An antibody Fv against the flagellar export chaperone FliS

A helical surface on which arginine and lysine lie among hydrophobic residues poses a double problem: a partner must cover the nonpolar patches without burying charges that it cannot compensate. The flagellar export chaperone FliS from a Chloroflexota bacterium presented such a surface to an antibody Fv. Nothing here was measured: the structures were computed, and every statement about binding came from a prediction.

The target sequence: MAPVPYYAYARAQATTSSQAELAVLLYRGAVRFAAKARIQLSSRDLEGTHKSLLRAQEVLVELMIGFKPGSDQFSQDLFGLHNYIYERLYEANIRKDVAPLDEALRHLRELLETWESISLPPSARPAAASVVSIDRHC

The starting Fv: VH: QVQLVQSGAEVKKPGSSVKVSCEASGVSINDYGFSWVRQAPGQGLEWMGGIIPVYGTTNYAQKFQGRVTITADGLTSTVYMELSRLRSEDTAVYFCARDLGSLFLGFFGLAIWGQGTMVTVSA VL: DIQMTQSPSSLSASVGDRVTITCRASQSIDIFVNWYQQKPGKAPSLLIFSASSLQSGVPSRFSGSGSGTDFTLTISSLQPEDFATYYCQQSLDDPLTFGQGTKVEIK

Modelled complex:
Amino acid sequence: MAPVPYYAYARAQATTSSQAELAVLLYRGAVRFAAKARIQLSSRDLEGTHKSLLRAQEVLVELMIGFKPGSDQFSQDLFGLHNYIYERLYEANIRKDVAPLDEALRHLRELLETWESISLPPSARPAAASVVSIDRHC
Amino acid sequence: QVQLVQSGAEVKKPGSSVKVSCEASGVSINDYGFSWVRQAPGQGLEWMGGIIPVYGTTNYAQKFQGRVTITADGLTSTVYMELSRLRSEDTAVYFCARDLGSLFLGFFGLAIWGQGTMVTVSA
Amino acid sequence: DIQMTQSPSSLSASVGDRVTITCRASQSIDIFVNWYQQKPGKAPSLLIFSASSLQSGVPSRFSGSGSGTDFTLTISSLQPEDFATYYCQQSLDDPLTFGQGTKVEIK
């Protein structure tokens, strides 16, 4: 029997024990696909660039499905940031342009670092770790 | 506890094929990606290819393209690697390994390894 | 293909020593490097993934650092069970490639 279609978020949920671990997995995947696209773009592999950016965009869609905005400002800001990154990846793909791609990568790396520090046990956290704020009222 | 158990050692003649099995226990193989890595005697590790069983997608190192086939059977929770047109330099231990995650066609890191299968190719 | 060059190829150390192994990628691989430990006659085991993330069950004396092209595995205080061969591996692009290995031997 053919497998039922599934989304990256739902599949990752079956293999993780927390929302933070799920977020880390998804952000790591998005960084991987975007970073691969960055290499492919530099080597003028436009077909590879297209495929890798589509995969990164798919991960952002999964993030937006999994982190729906609620009534609180944090969830709304996070959704807005995910959507902004998606738009940057889309523009990078349409234009084959490294500038929006590098911007998307910067945001994704910051998100990954932030969520990794949240998912660690307190005893394993680096003393100097910083948390990226997405509060627009800072 | 997740374990990967591979089929036993094999002795093969040049020009023949070998098919090594890797049975996963304690988990559905559709939740993870799997890789095959070989190690010739006294040498380092060499990635051969991988499979994401739920998508049915495979990816092979160029060196082995056309000679290696990686397949999976969800009903038996078994991943297979078949290497054809064997040569003496294919003598190696062949490992299967499970990746950290299954979300993407790429691989993040090989967290769980089978015990290895020695394949000896000699006339 | 992305080539991974490890240094040194071998080293001798005593229990309690701080050991540093380096790995250089032929092009940027972001954070996508893994480190494995292998003892003779055994399968490799994952120590570090994504440059600095410690695999579950791995002692805290192991740490990884780096991004881009230069990466380091550090063992802060070498233990008897740490005498083994260590491999880095890039996981950004196909084919996934390993460094040639670093053998850590007892002095």

Numbering is sequential along each chain; antibody residues are marked VH or VL, and all others belong to FliS. The starting model engaged FliS mainly through CDR-H3, CDR-L1 and CDR-L3. A script chose the substitutions, and each candidate was compared with its parent sequence, the best design up to that point.

1. Tryptophan in place of VH Leu103, glutamine in place of VH Phe108 and aspartate in place of VL Phe32 were predicted to weaken binding greatly. In the parent, VH Phe108 had rested on Leu25, Gly29 and Arg32, VL Phe32 had covered Val31 and Arg32, and VH Leu103 had grazed Tyr9. The candidate could not be placed reliably. Losing both phenyl rings was a plausible cause, although no substitution was tested separately. The parent was retained.

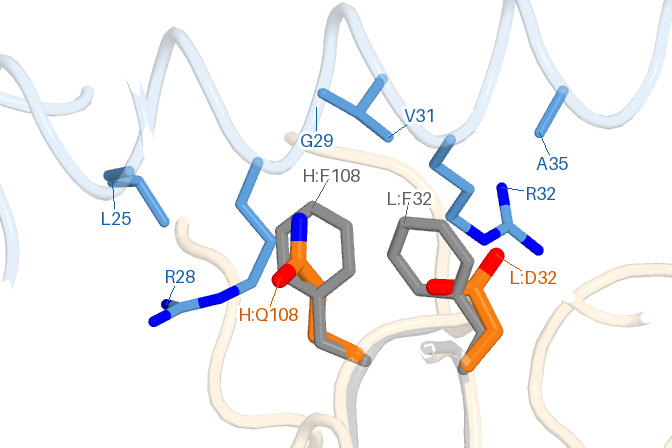
Glutamine at VH 108 and aspartate at VL 32, overlaid on the parent's pose near Leu25, Val31 and Arg32, with old side chains gray, new ones orange and target residues blue. Only one of the repeated predictions is pictured each time, with dashes for its possible hydrogen bonds; only those that persist from model to model count as bonds in the text.

2. With glutamate in place of VH Asn30, the candidate was expected to be a weaker binder. This CDR-H1 position, previously without a stable contact, formed a salt bridge to Arg11, while VH Phe108 lost Leu25. A peripheral ion pair competes with water and may have repaid too little of the lost packing. The substitution was dropped.

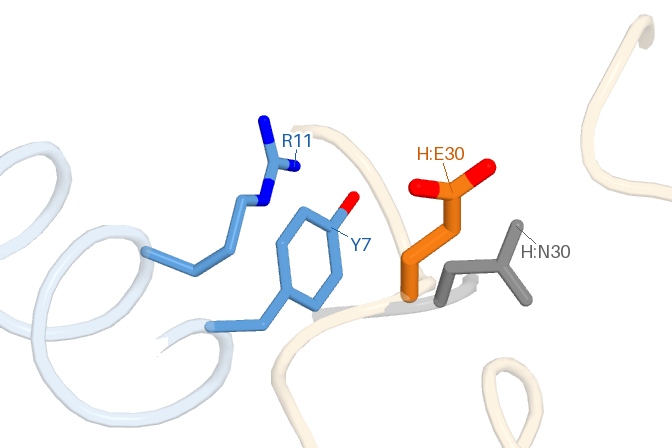
Glutamate at VH 30, with Tyr7 and Arg11.

3. Isoleucine in place of VL Phe32, leucine in place of VL Ser50 and asparagine in place of VL Leu92 were predicted to be strongly deleterious. No dependable binding geometry emerged. The set removed the ring over Val31 and Arg32, enlarged a side chain that had brushed Arg28, and replaced the hydrocarbon against Ala35, Lys36 and Ile39 with an amide. Poorer nonpolar coverage was a likely explanation, and the parent stood.

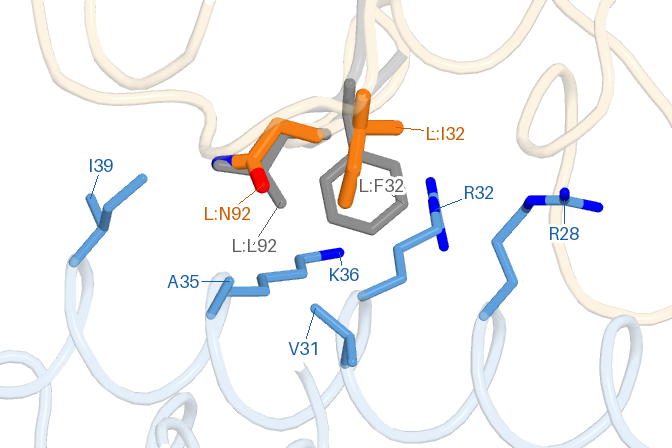
Isoleucine at VL 32 and asparagine at VL 92, overlaid on the parent's pose near Val31, Arg32, Lys36 and Ile39.

4. Phenylalanine in place of VH Leu103, glutamate in place of VH Gly106 and valine in place of VL Ser28 were predicted to strengthen binding. The Fv settled differently, and marginal contacts became substantial: VH Phe103 lay against Ala8 and Arg11, VH Glu106 made a backbone hydrogen bond with Arg32, and VL Val28 met Ile39. VH Phe104 also reached Ala8. Greater burial of nonpolar surface probably helped, though the credit could not be divided. This candidate became the parent sequence.

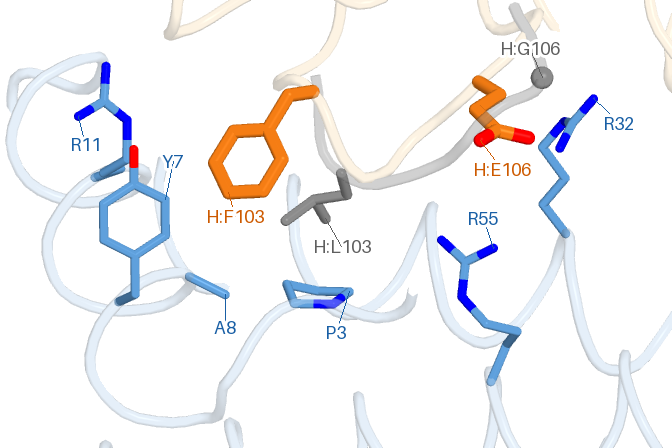
Phenylalanine at VH 103 and glutamate at VH 106 near Ala8, Arg11 and Arg32, with the earlier binder overlaid on the new pose.

5. Binding was predicted to weaken with glycine in place of VH Ser102, leucine in place of VH Phe103 and asparagine in place of VL Phe49. VH 102 lost its faint contacts, VH Leu103 kept Arg11 but traded Ala8 for Ala12, and the framework position VL 49 largely released Arg28. In the altered orientation, VH Asp31 lost its salt bridge to Arg11 and VH Leu105 left Leu25. New CDR-H3 contacts with Phe33 and an ion pair between VH Glu106 and Arg32 apparently did not compensate, so the parent remained.

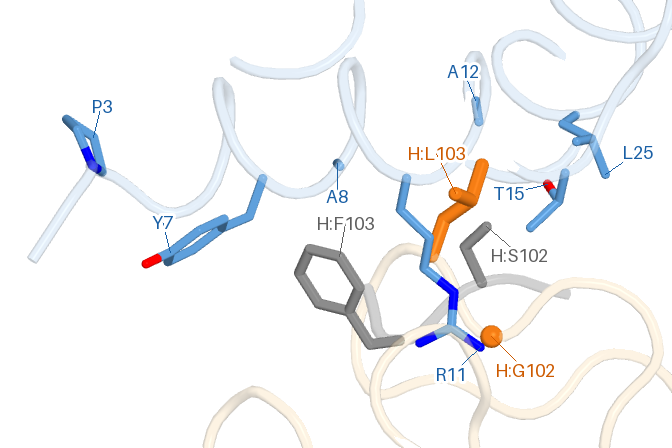
Glycine at VH 102 and leucine at VH 103, with Ala8, Arg11, Ala12 and Leu25.

6. Leucine in place of VH Val54, aspartate in place of VL Phe49 and arginine in place of VL Ser91 gave a candidate expected to be a weaker binder. VL Asp49 replaced ring packing on Arg28 with a salt bridge, VL Arg91 kept the backbone hydrogen bond to Arg32, and VH 54 stayed out of contact. VH Glu106 paired with Arg32, but VH Tyr32, VH Phe103 and VH Phe104 lost Thr15, Arg11 and Ala8, respectively. Added ion pairs again seemed insufficient to offset lost packing, and nothing was kept.

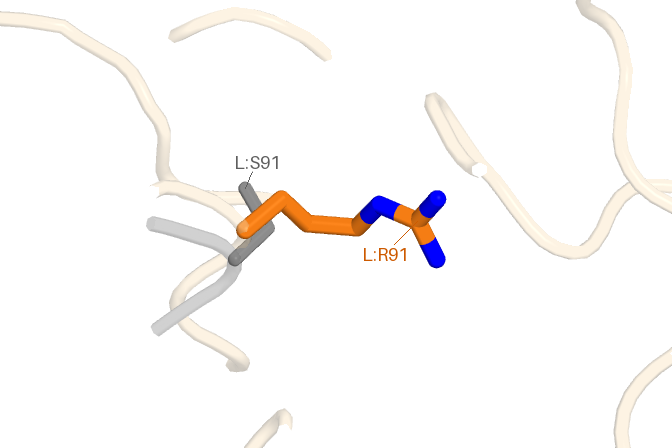
Arginine at VL 91, with no target residue close enough to be drawn.

7. Proline in place of VH Val54, methionine in place of VH Leu105 and methionine in place of VL Leu92 were predicted to be deleterious. VH Pro54 reached Arg11 and VH Glu106 paired with Arg32, but VH Met105 gave up Leu25 and merely skimmed Arg55. VL Met92 exchanged Lys36 for Ala35 while retaining Ile39 and the backbone bond to Arg32. The flexible methionines may have fitted less snugly than the leucines. The parent was unchanged.

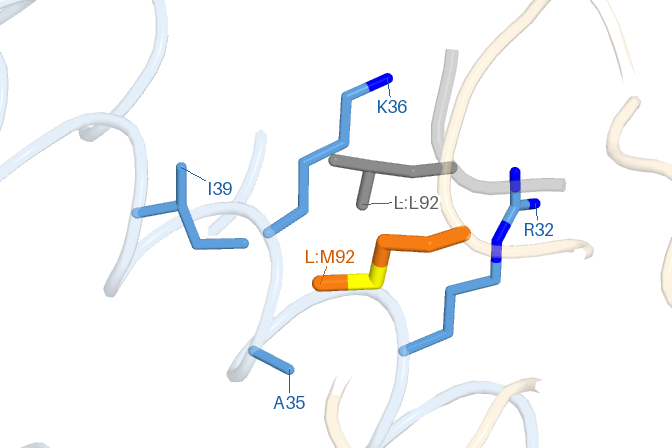
Methionine at VL 92, with Arg32, Ala35, Lys36 and Ile39.

8. Tryptophan in place of VH Phe104 was predicted to be beneficial. The indole kept Leu26 and the backbone hydrogen bond to Arg55, leaving Ala8 and Ala12 for Val59 and Glu62. VH Leu105 gained Phe33, while VH Tyr32 lost Thr15 and VL Ser53 lost a hydrogen bond to Glu116. The larger ring probably filled the space by Leu26 and Val59 more fully in this setting, and it was carried forward.

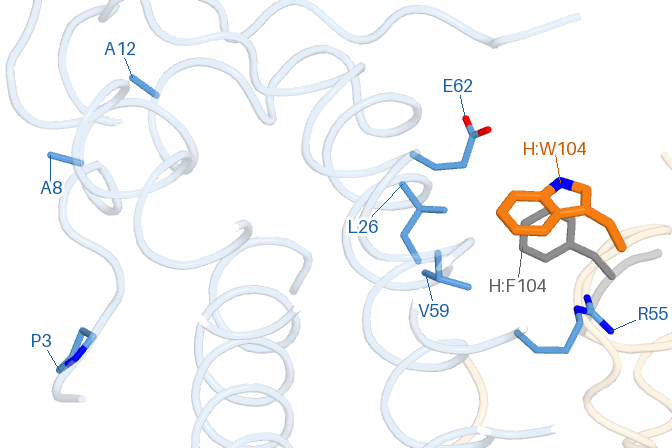
Tryptophan at VH 104, with Leu26, Arg55, Val59 and Glu62.

9. Weaker binding was predicted for phenylalanine in place of VH Leu100, tryptophan in place of VL Ser91 and glutamate in place of VL Asp93. VH Phe100 came just within reach of Leu25, VL Trp91 added packing to its backbone bond with Arg32, and VL Glu93 lay along Lys36 while preserving the salt bridge. VH Tyr55 and VH Trp104 also gained Pro3. These gains did not explain the outcome, and the candidate was set aside.

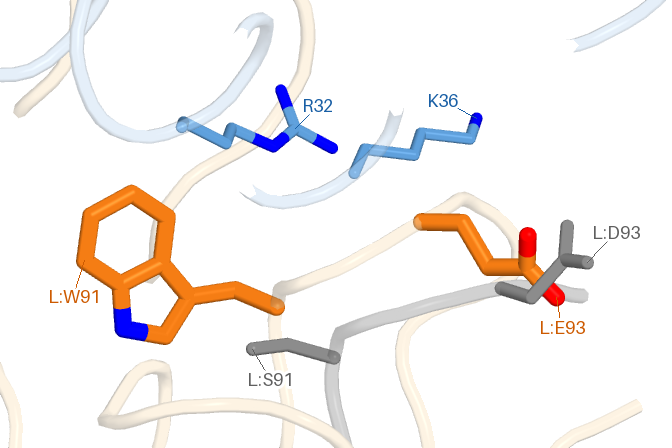
Tryptophan at VL 91 and glutamate at VL 93, with Arg32 and Lys36.

10. With phenylalanine in place of VH Trp104, glutamate in place of VH Phe108 and phenylalanine in place of VL Ile31, the Fv was expected to be a stronger binder. In a new orientation, the restored VH Phe104 lay among Leu26, Gly29, Phe33 and Val59, still bonded to Arg55 through the backbone. VH 108 exchanged packing on Arg32 for a salt bridge. VL 31, formerly just grazing Arg109, now covered Arg28, Val31 and Leu112. VH Phe103 gained Ala12 and Leu25, whereas VH Leu105, VL Val28 and VL Phe32 lost Phe33, Ile39 and Ala35, respectively. Charge pairing and aromatic packing may both have contributed, so the result did not establish that phenylalanine surpassed tryptophan at VH 104. All three substitutions entered the parent sequence.

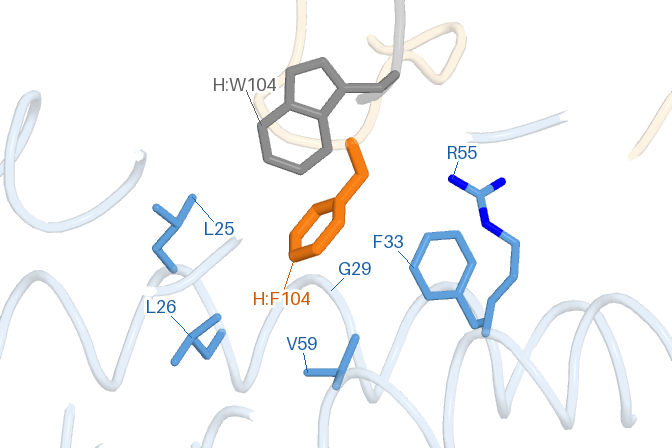
Phenylalanine at VH 104 among Leu26, Gly29, Phe33 and Val59, with the earlier binder overlaid on the new pose.

11. Arginine in place of VL Asp30 was predicted to weaken binding severely. The aspartate had touched Val31 and formed a salt bridge with Arg109; its replacement left no credible model of the complex. Reversing the charge presumably turned attraction into repulsion on this arginine-rich face. Aspartate was retained.

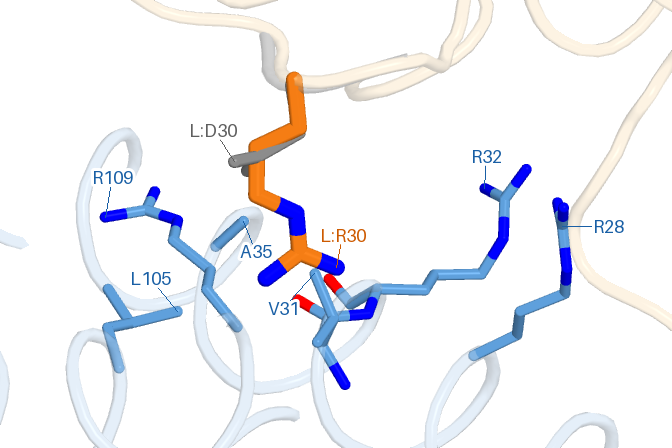
Arginine at VL 30, overlaid on the parent's pose near Arg28, Val31, Arg32 and Arg109.

12. Isoleucine in place of VH Leu100 was predicted to be neutral. Neither isomer made lasting contact with FliS. VH Phe103 lost Ala8 and Arg11, which suggested that those contacts were not individually decisive. The parent kept its leucine.

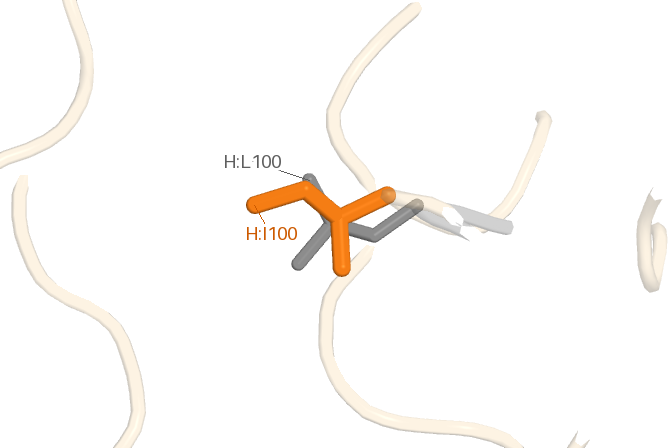
Isoleucine at VH 100, with no target residue within drawing range.

13. Glutamate in place of VH Gly101, leucine in place of VH Phe103 and serine in place of VL Val28 yielded what was expected to be a much weaker binder. VH Leu103 touched Leu25 and Leu26 but gave up Ala8, Ala12 and both the packing and the backbone bond with Arg11. VL 28 remained marginal, and VL Asp30 lost Val31. VH Glu101 found no partner, and replacing glycine may have strained the loop, so the lost ring could not be blamed alone. None was adopted.

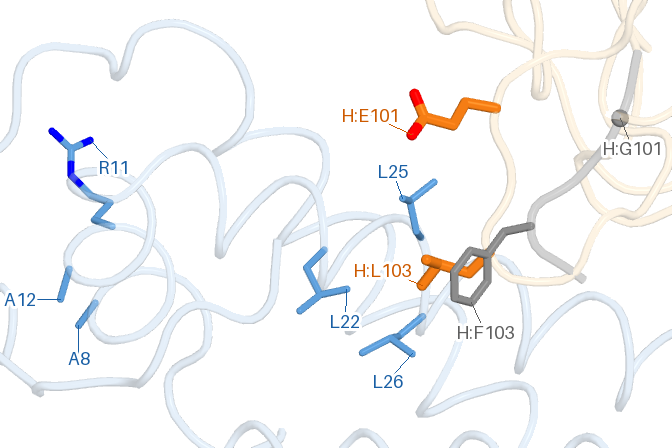
Glutamate at VH 101 and leucine at VH 103, with Ala8, Arg11, Leu25 and Leu26.

14. The effect of threonine in place of VH Ser28 was predicted to be neutral, as suited a conservative change at a position that stayed clear of the target. Elsewhere, VH Phe104 gained Leu25 and VH Glu106 lost its salt bridge to Lys36. The parent stood.

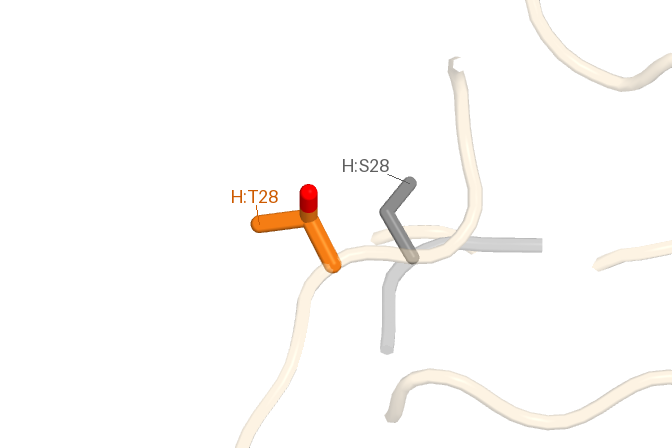
Threonine at VH 28, with no target residue near enough to be shown.

15. Glutamine in place of both VH Phe104 and VH Phe107, with tryptophan in place of VL Ser91, was predicted to be highly deleterious. VH 104 withdrew from Leu26, Gly29, Phe33, Val59 and Arg55, while VH 107 remained peripheral. The Fv moved, and VH Phe103 lost Ala8, Arg11 and Ala12. VL Trp91 leaned on Arg32 and VL Asp93 paired with Lys36, but an amide was probably a poor replacement for the ring in the hydrophobic recess. The candidate was discarded.

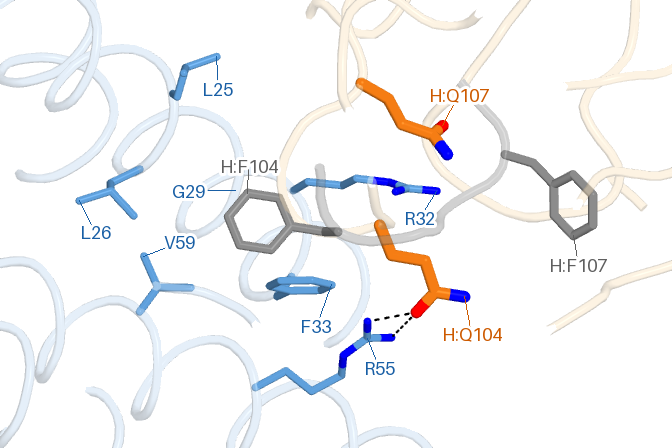
Glutamines at VH 104 and VH 107, with Leu26, Gly29, Arg32, Phe33 and Val59.

16. A large loss of binding was predicted for leucine in place of VH Thr57, alanine in place of VH Glu108 and asparagine in place of VL Phe31. VH 57 made no contact before or after, VH Ala108 could not pair with Arg32, and VL Asn31 abandoned Arg28, Val31 and Leu112. The reoriented Fv gained CDR-H1 contacts with Arg11 and Thr15 but lost others at Gly29 and Lys36. Removing the charge, the ring or both could have accounted for the result, and the parent was kept.

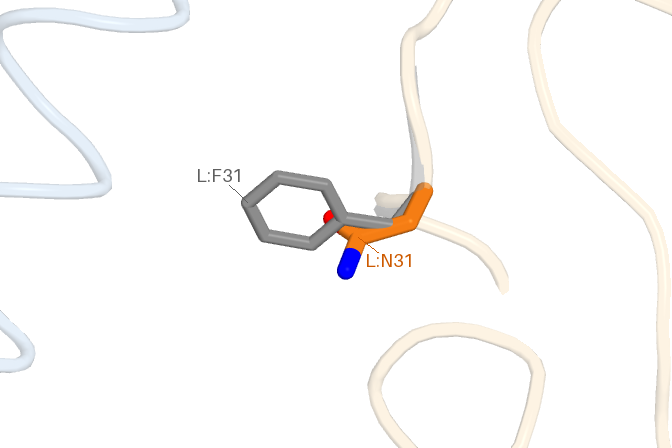
Asparagine at VL 31, with the earlier binder overlaid on the new pose and no target residue close enough to be drawn.

17. Leucine in place of VL Phe31 was predicted to weaken binding markedly. It left Val31 and only brushed Arg28, Leu112 and Glu116. VH Glu108 also lost its salt bridge to Arg32, and VH Phe103 its packing on Arg11. Hydrophobicity alone therefore appeared insufficient: a broad, flat ring probably spanned this patch and steadied the rest of the interface. Phenylalanine was retained.

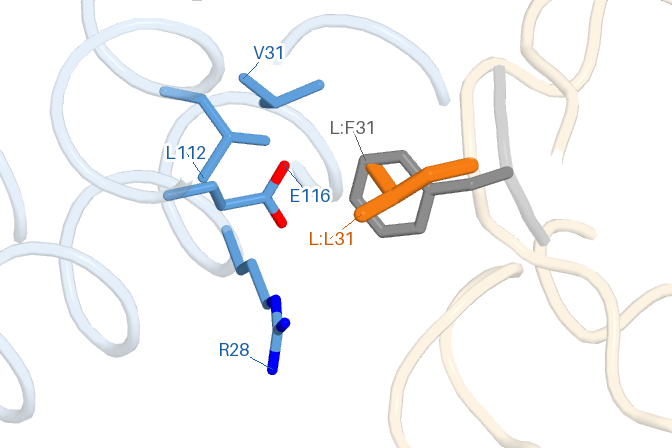
Leucine at VL 31, with Arg28, Val31, Leu112 and Glu116.

Candidate 10 was the best design overall, with a confidently modelled interface, and was expected to be a much stronger binder than the starting Fv. Its net substitutions were VH Phe103, VH Glu106, VH Glu108, VL Val28 and VL Phe31.

The final Fv: VH: QVQLVQSGAEVKKPGSSVKVSCEASGVSINDYGFSWVRQAPGQGLEWMGGIIPVYGTTNYAQKFQGRVTITADGLTSTVYMELSRLRSEDTAVYFCARDLGSFFLEFEGLAIWGQGTMVTVSA VL: DIQMTQSPSSLSASVGDRVTITCRASQVIDFFVNWYQQKPGKAPSLLIFSASSLQSGVPSRFSGSGSGTDFTLTISSLQPEDFATYYCQQSLDDPLTFGQGTKVEIK

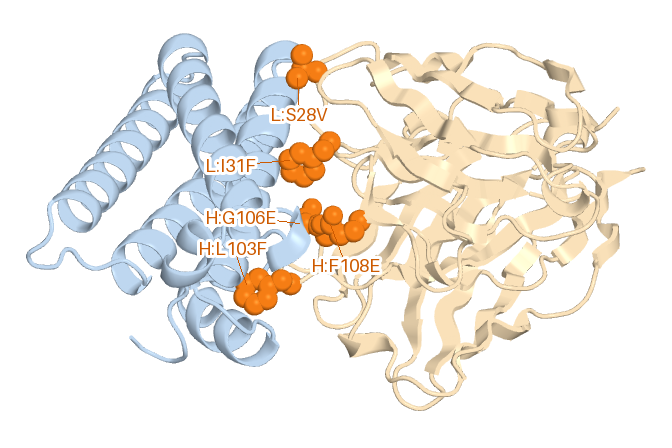
The final complex, with FliS pale blue, the Fv pale orange and side chains that differ from the start as orange spheres.

The predictions favored aromatic rings on the nonpolar patches of FliS. VH 104 suited phenylalanine or tryptophan against Leu26 and Val59, and VL 31 favored phenylalanine over Arg28, Val31 and Leu112. With evidence only from combined substitutions, they also favored phenylalanine at VH 103 by Ala12 and Leu25, phenylalanine at VL 32 over Val31 and Arg32, and leucine at VL 92 by Ala35 and Ile39.

Beside these, the models favored carboxylates facing basic residues: VL Asp30 at Arg109, the best supported, then VH Glu108 at Arg32, VH Glu106 at Lys36 and Arg55, and VL Asp94 at Lys36. They argued against a positive charge at VL 30, against smaller or polar replacements for the anchoring rings of the final design, and against peripheral salt bridges gained at the expense of packing.